# Changing a nanobody against a universal stress protein

The target is a universal stress protein from Bacillaceae, or possibly one domain of it.

Target sequence: MYKKILLASDGSNFALRAADQAIKLASLSRNAVIEVVYVVDLDTSKRDAIYYMDSDIIKEERKKRLKLTEEKIKASGVDYHSSILYGEPGPAIVTYANENKFDIVVLGSRGLNALQEMVLGSVSHKVAKRVQCPVMIVK

Starting nanobody: QVQLVESGGGLVQAGGSLRLSCAASGFTLRFTLAAWYRQAPGKEREWVAAIINFGGSTKYADSVKGRFTISRDNAKNTVYLQMNSLKPEDTAVYYCYVDTYDSYWGQGTQVTVSA

Predicted complex (target, then binder):
């Protein structure tokens, strides 16, 4: 059974549907844990550093970006924690998932940055290709 | 206790070189984005260079490409900025910035490039 579940989330509607599926998987097992992963890319890092400058304000704004996803998991009663990674989202998720030996990675087929007409966003494509554990791509 | 401590600044003639260091303590640079910013007197702080652990990429502002190199030594928990072919317009306070969940700024180190 899947006990250590990585949920890659950017706060989008696709990410929220992926959260629903991660919760269903976790509910099938005792003591399953969802780790919610949000990736800050360089453009976001630069905007946050220059616009806010204050570390406490930056921290609070990033918490807001994950709020809906975390609230959904909290309401389900599944144990979870969140991690923020930095870098290019695809490579960051792949490296993190493989190094920490998750049982499954769950993510949406598209994110806020994906082309609307693409079947898979660039992040989900890279994750599916390179992650060593099972991957669930949620449409 | 989290700290970023910059060093390596100073006075240098135009065309010269300096190497800035940013030593991190209280957290690990792995899984972070490390960057250098600079601020000249009377101007806003501007981004100079970044190095990203995931993906291993480096990025540079156009004004410093080909002259500056950012690097990281994870064993020493230190980020570097090698500055070559320095110009008077590079004169500024240089700040180390490490972006993790709890983004951190260093105290800054002065670089002065004389004509």
């Amino acid at each position: 059974m899947y006990k250590k579940i990585l949920l890659a989330s950017d706060g989008s509607n696709f990410a929220l549907r992926a959260a629903d599926q991660a919760i269903k998987l976790a509910s099938l097992s005792r003591n399953a844990v969802i780790e919610v992963v949000y990736v800050v890319d360089l453009d976001t890092s630069k905007r946050d550093a220059i616009y806010y400058m204050d570390s406490d304000i930056i921290k609070e704004e990033r918490k807001k970006r994950l709020k809906l996803t975390e609230e959904k998991i909290k309401a389900s009663g599944v144990d979870y924690h969140s991690s923020i990674l930095y870098g290019e989202p695809g490579p960051a998720i792949v490296t993190y998932a493989n190094e920490n030996k998750f049982d499954i990675v769950v993510l949406g087929s598209r994110g806020l940055n994906a082309l609307q007409e693409m079947v898979l966003g660039s992040v989900s494509h890279k994750v599916a290709k390179r992650v060593q554990c099972p991957v669930m791509i949620v449409k | 206790q989290v700290q970023l401590v910059e060093s390596g600044g100073g006075l240098v003639q135009a065309g010269g070189s300096l190497r800035l260091s940013c030593a991190a303590s209280g957290f690990t640079l792995r899984f972070t984005l490390a960057a250098w910013y600079r601020q000249a007197p009377g101007k806003e702080r501007e981004w100079v260079a970044a190095i990203i652990n995931f993906g291993g990429s480096t990025k540079y502002a156009d004004s410093v490409k080909g002259r500056f190199t950012i690097s990281r030594d994870n064993a020493k928990n230190t980020v570097y900025l090698q500055m070559n072919s320095l110009k008077p317009e590079d004169t500024a306070v240089y700040y180390c910035y490490v972006d993790t969940y709890d983004s951190y700024w260093g105290q800054g180190t002065q670089v002065t490039v004389s004509a």

The site spans the target's helical residues from Leu42 to Arg62, the strand and loop from Ile84 to Glu88, and a helix from Pro91 to Glu99. Numbering is sequential along each chain and follows no antibody scheme. All structures and outcomes here come from computation, not experiment.

Each design is made from, and compared with, the best so far, called the incumbent. Residues belong to the nanobody unless assigned to the target.

## Design 1: S103Q

Q: Might the S103Q variant be expected to bind more poorly?

A: No; it should bind better. In CDR3, Ser103 hydrogen-bonds to target Arg62. Glutamine gives that up but adds a side-chain hydrogen bond to target Ser55, keeping the backbone bond to that residue and the packing against target Ile58. Its longer reach may outweigh the framework's lost contacts with target Met53. This becomes the incumbent.

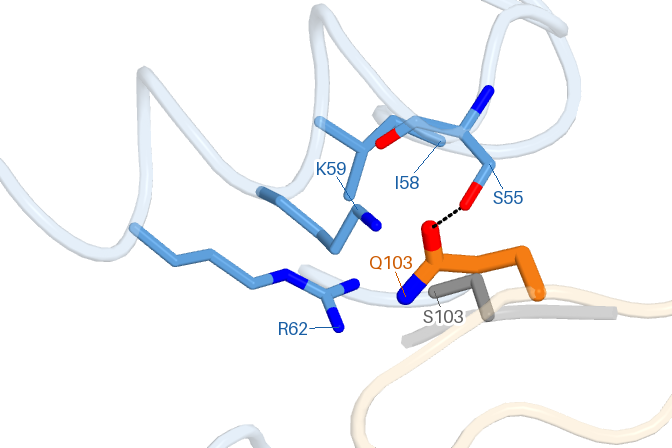
S103Q near target Ser55, Ile58 and Arg62, with the old side chain gray, the new one orange and target residues blue. Dashes in these pictures mark polar contacts in a single prediction; the text counts only contacts that most of the models share.

## Design 2: S57I

Q: If we introduce S57I, should we expect improvement?

A: No, expect no meaningful change. Ser57 in CDR2 has no lasting target contact, and isoleucine only grazes target Glu88, probably burying too little surface to matter. The incumbent stays.

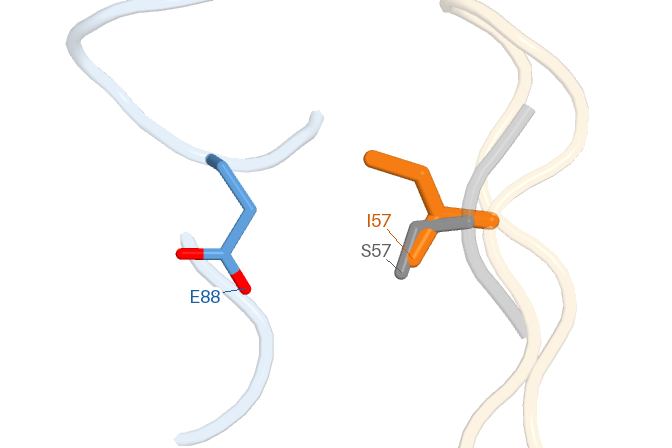
S57I beside target Glu88.

## Design 3: F31R/D99E

Q: With F31R/D99E, would binding suffer?

A: No, it is predicted to hold steady. In CDR1, Phe31 skims target Tyr86, whereas arginine rests against target Tyr96. In CDR3, Glu99 keeps aspartate's contacts with target Ser45 and Tyr86, but loses the salt bridge to target Arg62 and approaches the like charge of target Asp48. Gains and losses may cancel. Neither change is kept.

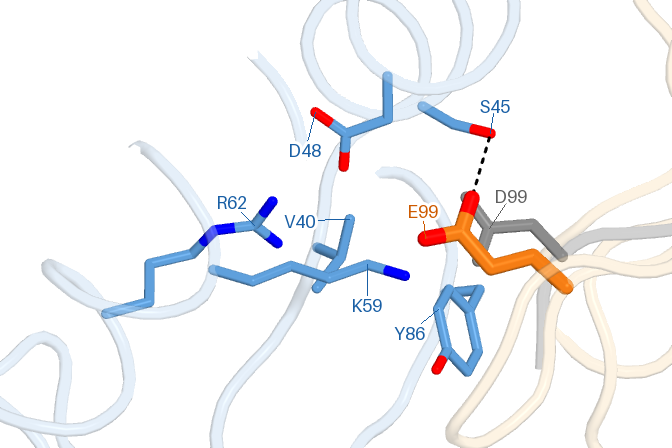
D99E among target Ser45, Asp48, Arg62 and Tyr86.

## Design 4: F54M/Y101G

Q: Should F54M/Y101G bind more poorly?

A: Yes, poorer binding is expected. Methionine at CDR2 position 54 still touches target Thr95 but exchanges target Tyr96 for Glu99. Glycine at CDR3 position 101 retains a backbone bond to target Tyr86 and loses tyrosine's packing on target Lys59. Nearby, Asp99 and Thr100 lose hydrogen bonds, though Asp99 finds another. Glycine may loosen the loop, but either change could be responsible, and both are dropped.

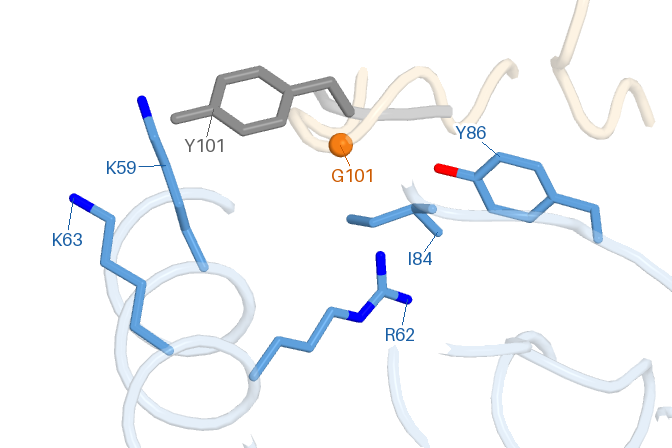
Y101G near target Lys59, Arg62 and Tyr86.

## Design 5: I52K

Q: Should we expect I52K to improve the binder?

A: No, expect a large decline. Ile52 in CDR2 lies against target Gly87. Lysine instead touches target Leu42 and Glu88, without forming a salt bridge. A compact hydrophobic group probably suits the exposed backbone at a glycine better than a long, charged chain. Ile52 stays.

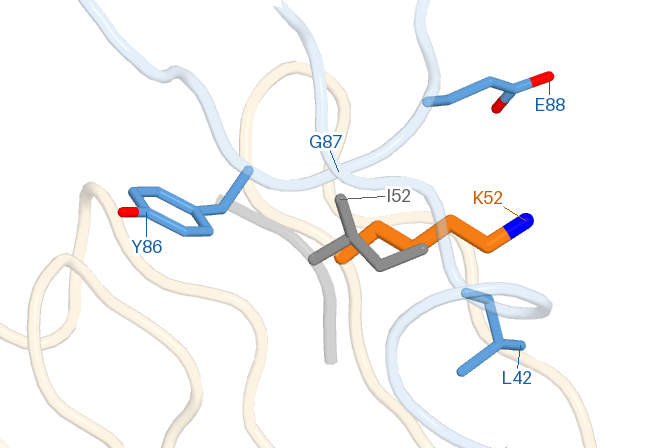
I52K near target Leu42, Gly87 and Glu88.

## Design 6: F54L/Y101S

Q: If F54L/Y101S is made, does binding suffer?

A: No, predicted binding improves. Leu54 keeps phenylalanine's contact with target Thr95 and trades target Tyr96 for Leu85 and Ala92, a nonpolar patch that plausibly suits a branched side chain. Ser101 leaves target Lys59 but preserves the backbone bond to target Tyr86, and Asp102 gains a hydrogen bond to target Ser55. The credit cannot be divided, and both changes enter the incumbent.

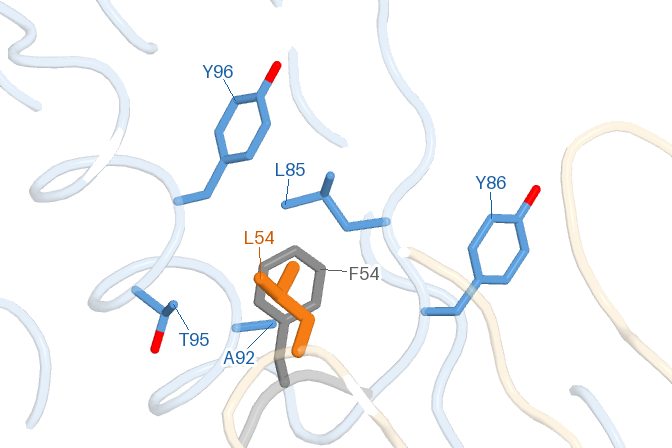
F54L among target Leu85, Ala92, Thr95 and Tyr96.

## Design 7: Q103S

Q: Might Q103S be expected to weaken binding?

A: Yes, weaker binding is expected. Serine keeps the backbone bond to target Ser55 but loses the side-chain bond and the contact with target Ile58. Asp102 also lets go of target Ser55. Trp105 regains a bond to the backbone of target Met53, apparently too little compensation. Gln103 stays.

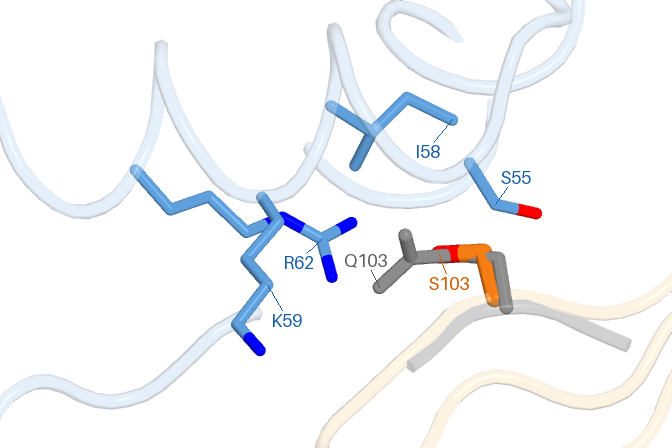
Q103S near target Ser55, Ile58 and Arg62.

## Design 8: S101Q

Q: If we introduce S101Q, should the binder improve?

A: No, expect much the same result. Both residues bond to target Tyr86 through their backbone, so the longer side chain seems to add nothing. The incumbent keeps Ser101.

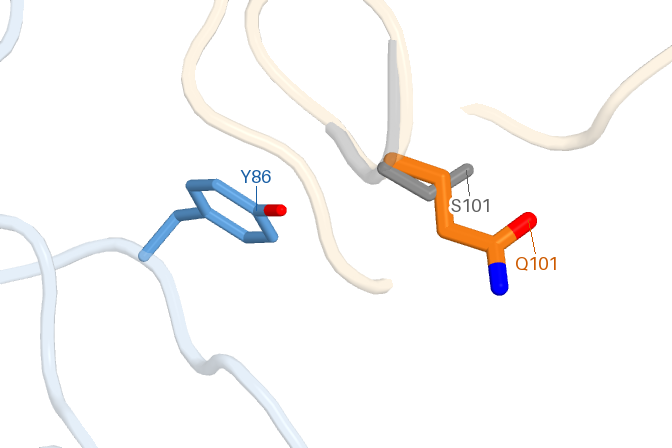
S101Q beside target Tyr86.

## Design 9: R30K

Q: Would R30K harm binding?

A: No, modelled binding is about level. Arg30 in CDR1 forms a salt bridge with target Glu99, while lysine finds no stable partner. The bridge may be worth little because water competes for exposed charges. The incumbent stands.

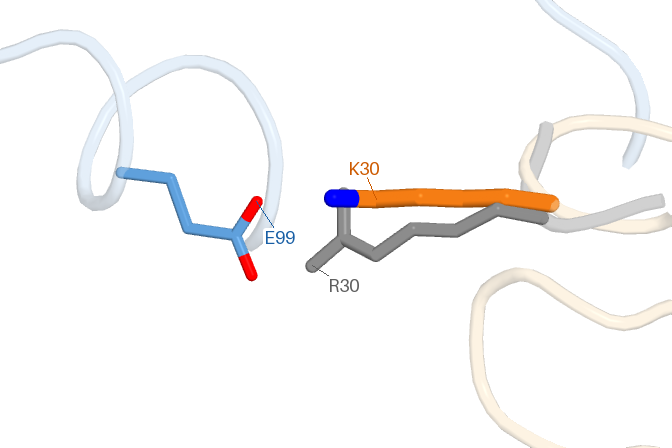
R30K beside target Glu99.

## Design 10: R30K/Q103S

Q: Is R30K/Q103S likely to bind more poorly?

A: Yes, that is the prediction. The bridge to target Glu99 disappears again. Ser103 now touches target Ile58 and bonds to target Arg62, yet the side-chain bonds from positions 102 and 103 to target Ser55 are gone. The single changes point to Q103S as the cause. Neither is kept.

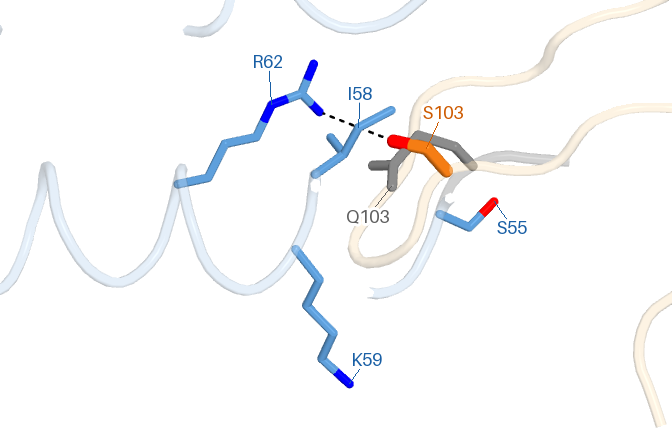
Q103S, made with R30K, near target Ser55, Ile58 and Arg62.

## Design 11: L33E

Q: Should we expect a gain from L33E?

A: No, expect a decline. Leu33 in CDR1 sits against target Leu42 and Ser45. Glutamate hydrogen-bonds to that serine but abandons the leucine, and the bond probably cannot repay lost hydrophobic contact and a partly buried charge. Leu33 stays.

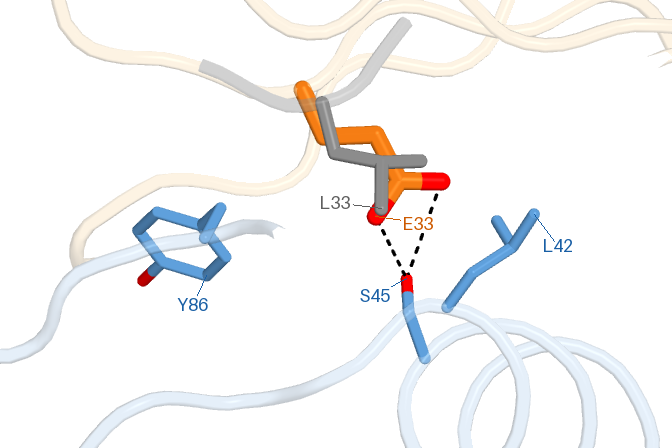
L33E near target Leu42, Ser45 and Tyr86.

## Design 12: F31L/Y97G

Q: If F31L/Y97G is made, does binding suffer?

A: Yes, predicted binding suffers badly. Position 31 is marginal both before and after, brushing target Tyr86. Glycine at the base of CDR3 removes Tyr97's contact with target Ala49, and the Lys59 salt bridge to target Glu88 also goes. A cavity left by the tyrosine ring is a plausible cause, though untested alone. Both changes are discarded.

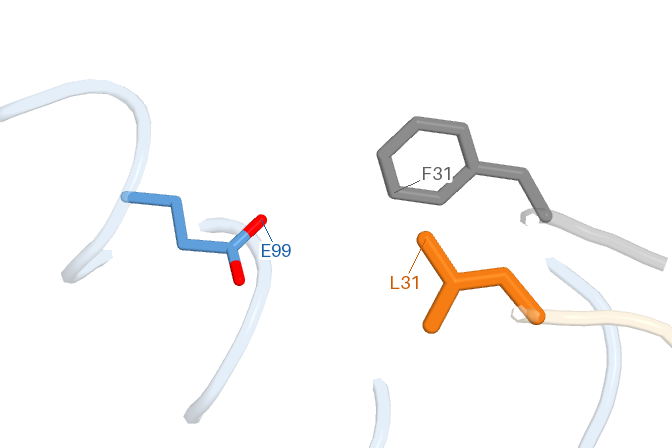
F31L, made with Y97G, beside target Glu99.

## Design 13: I52V/D99Q

Q: Might I52V/D99Q be expected to bind more poorly?

A: Yes, much poorer binding is expected. Val52 leaves target Gly87 for Leu42. Neutral Gln99 bonds to target Tyr86 but loses aspartate's links to target Ser45 and Arg62. The nanobody shifts, pulling Leu33 and Trp47 off target Leu42, which suggests that one or both original residues help to position it. The incumbent stays.

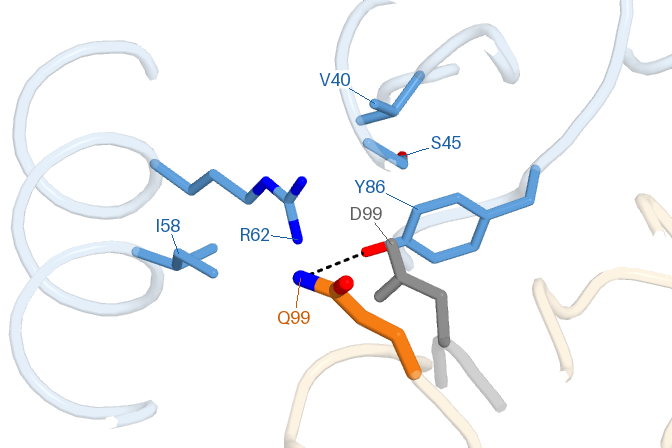
D99Q, made with I52V, among target Ser45, Arg62 and Tyr86.

## Design 14: F31L/D99S

Q: If we introduce F31L/D99S, should we expect improvement?

A: No, expect a steep decline. Leu31 moves from the margin onto target Leu85, Ala92, Thr95 and Tyr96, and pairs backbones with target Tyr86. However, Ser99 loses the links to target Ser45 and Arg62, the nanobody shifts, and framework Tyr37 leaves target Ala49 and Ile50. As in design 13, removing the acid may unseat the binder. Neither change is kept.

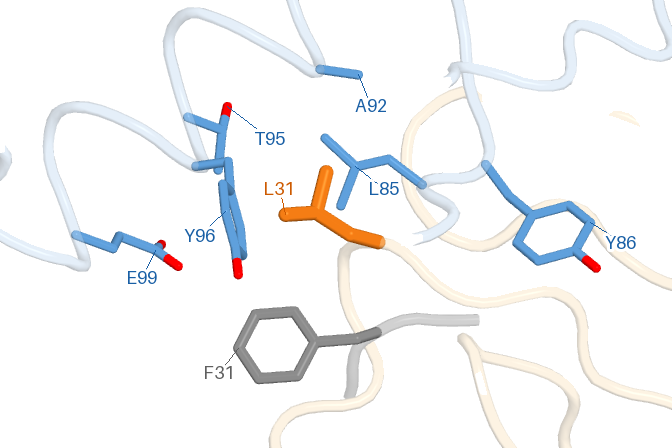
F31L, made with D99S, among target Leu85, Tyr86, Ala92, Thr95 and Tyr96.

## Design 15: K59R/Q103L

Q: With K59R/Q103L, would binding suffer?

A: Yes, it is predicted to weaken. At the nanobody's CDR2 position 59, arginine still touches target Leu42 but loses lysine's salt bridge to target Glu88. Leu103 packs against target Ser55 and Ile58 but cannot make glutamine's side-chain hydrogen bond. Either polar loss could matter, and the incumbent remains.

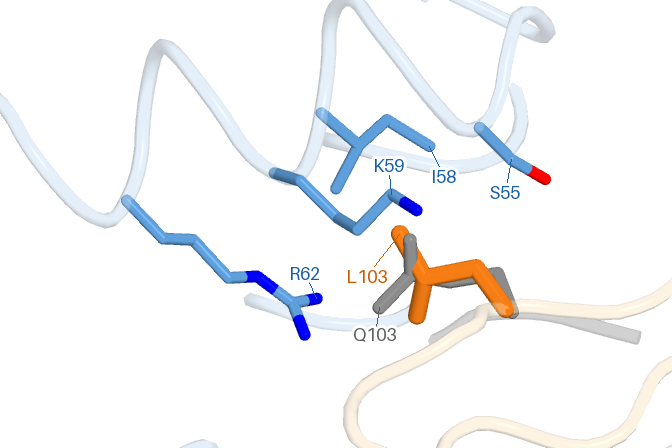
Q103L, made with K59R, near target Ser55 and Ile58.

## Design 16: S57T/S101Y

Q: Should S57T/S101Y bind more poorly?

A: Yes, poorer binding is expected. Thr57 loses only a faint touch on target Glu88. Tyr101 grazes target Lys59 and Tyr86 without serine's backbone bond to the latter. That loss may explain the result, although tyrosine made the bond in an earlier incumbent, so bulk alone does not. Both changes are dropped.

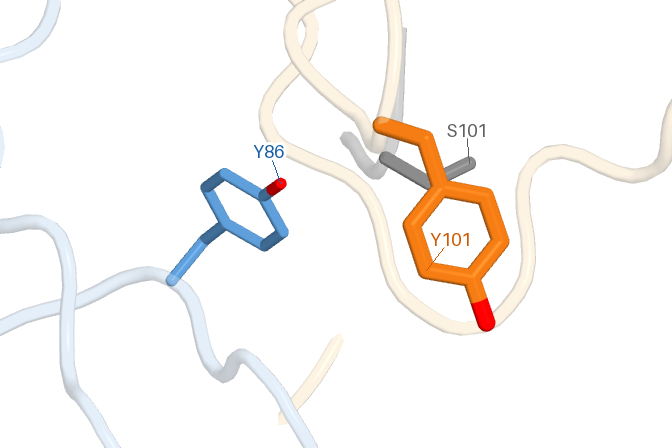
S101Y, made with S57T, beside target Tyr86.

## Design 17: L33P

Q: Should we expect L33P to help?

A: No, expect a large decline. Proline touches target Tyr86 instead of Leu42 and Ser45, while Tyr37 and Leu54 also lose contacts. Like glutamate, it leaves target Leu42 without this partner, and its ring may distort the backbone too. Leu33 stays.

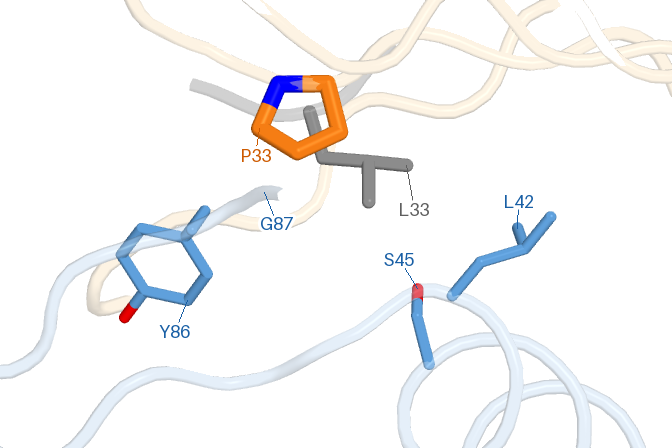
L33P near target Leu42, Ser45 and Tyr86.

## Design 18: L29S/Q103S

Q: If L29S/Q103S is made, does binding suffer?

A: No, predicted binding improves greatly. Neither leucine nor serine at CDR1 position 29 holds a target contact, and Ser103 gives up the side-chain bond to target Ser55. Yet Phe31 now settles onto target Leu85 and Ala92 and pairs backbones with target Tyr86. Since Q103S alone fares worse, the gain points to L29S, which may free CDR1 to adopt this shape. Both changes are kept.

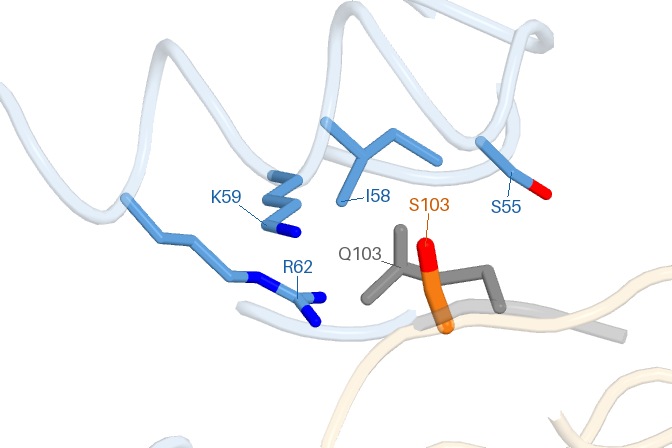
Q103S, made with L29S, near target Ser55, Ile58 and Arg62.

## What the target wants

Design 18 is the overall best. It differs from the start by L29S/F54L/Y101S and is predicted to bind far better, with a confidently modelled interface.

Final sequence: QVQLVESGGGLVQAGGSLRLSCAASGFTSRFTLAAWYRQAPGKEREWVAAIINLGGSTKYADSVKGRFTISRDNAKNTVYLQMNSLKPEDTAVYYCYVDTSDSYWGQGTQVTVSA

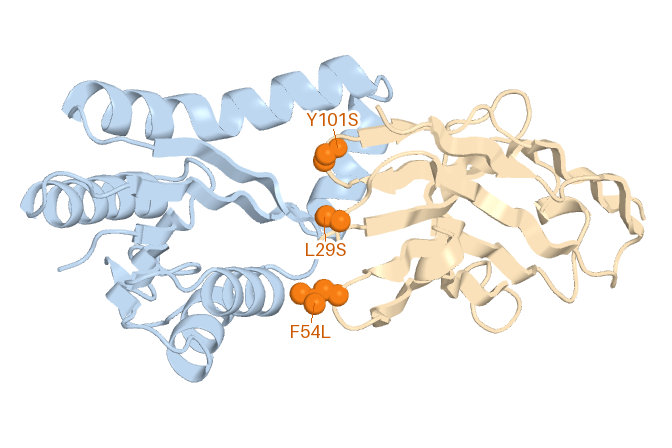
The final complex, with the target pale blue, the binder pale orange and side chains that differ from the start as orange spheres.

The predictions favor hydrophobic side chains at the core: Leu33 against target Leu42, Ile52 against target Gly87, and Leu54 against target Pro91 and Thr95. Phe31 covers target Leu85, Ala92, Thr95 and Tyr96, apparently helped by serine at position 29. Tyr37, Tyr97 and Trp105 surround target Ala49.

Among polar positions, they favor an acid at 99, with aspartate linking target Ser45 and Arg62, and serine or glutamine at 101. Glutamine beats serine at 103 while Leu29 is present, but is untested with Ser29. Positions 30 and 57 tolerate the single changes tried.

The predictions argue against lysine at 52 and glutamate or proline at 33. On evidence from paired changes only, they also argue against removing the ring at 97 or the charge at 99.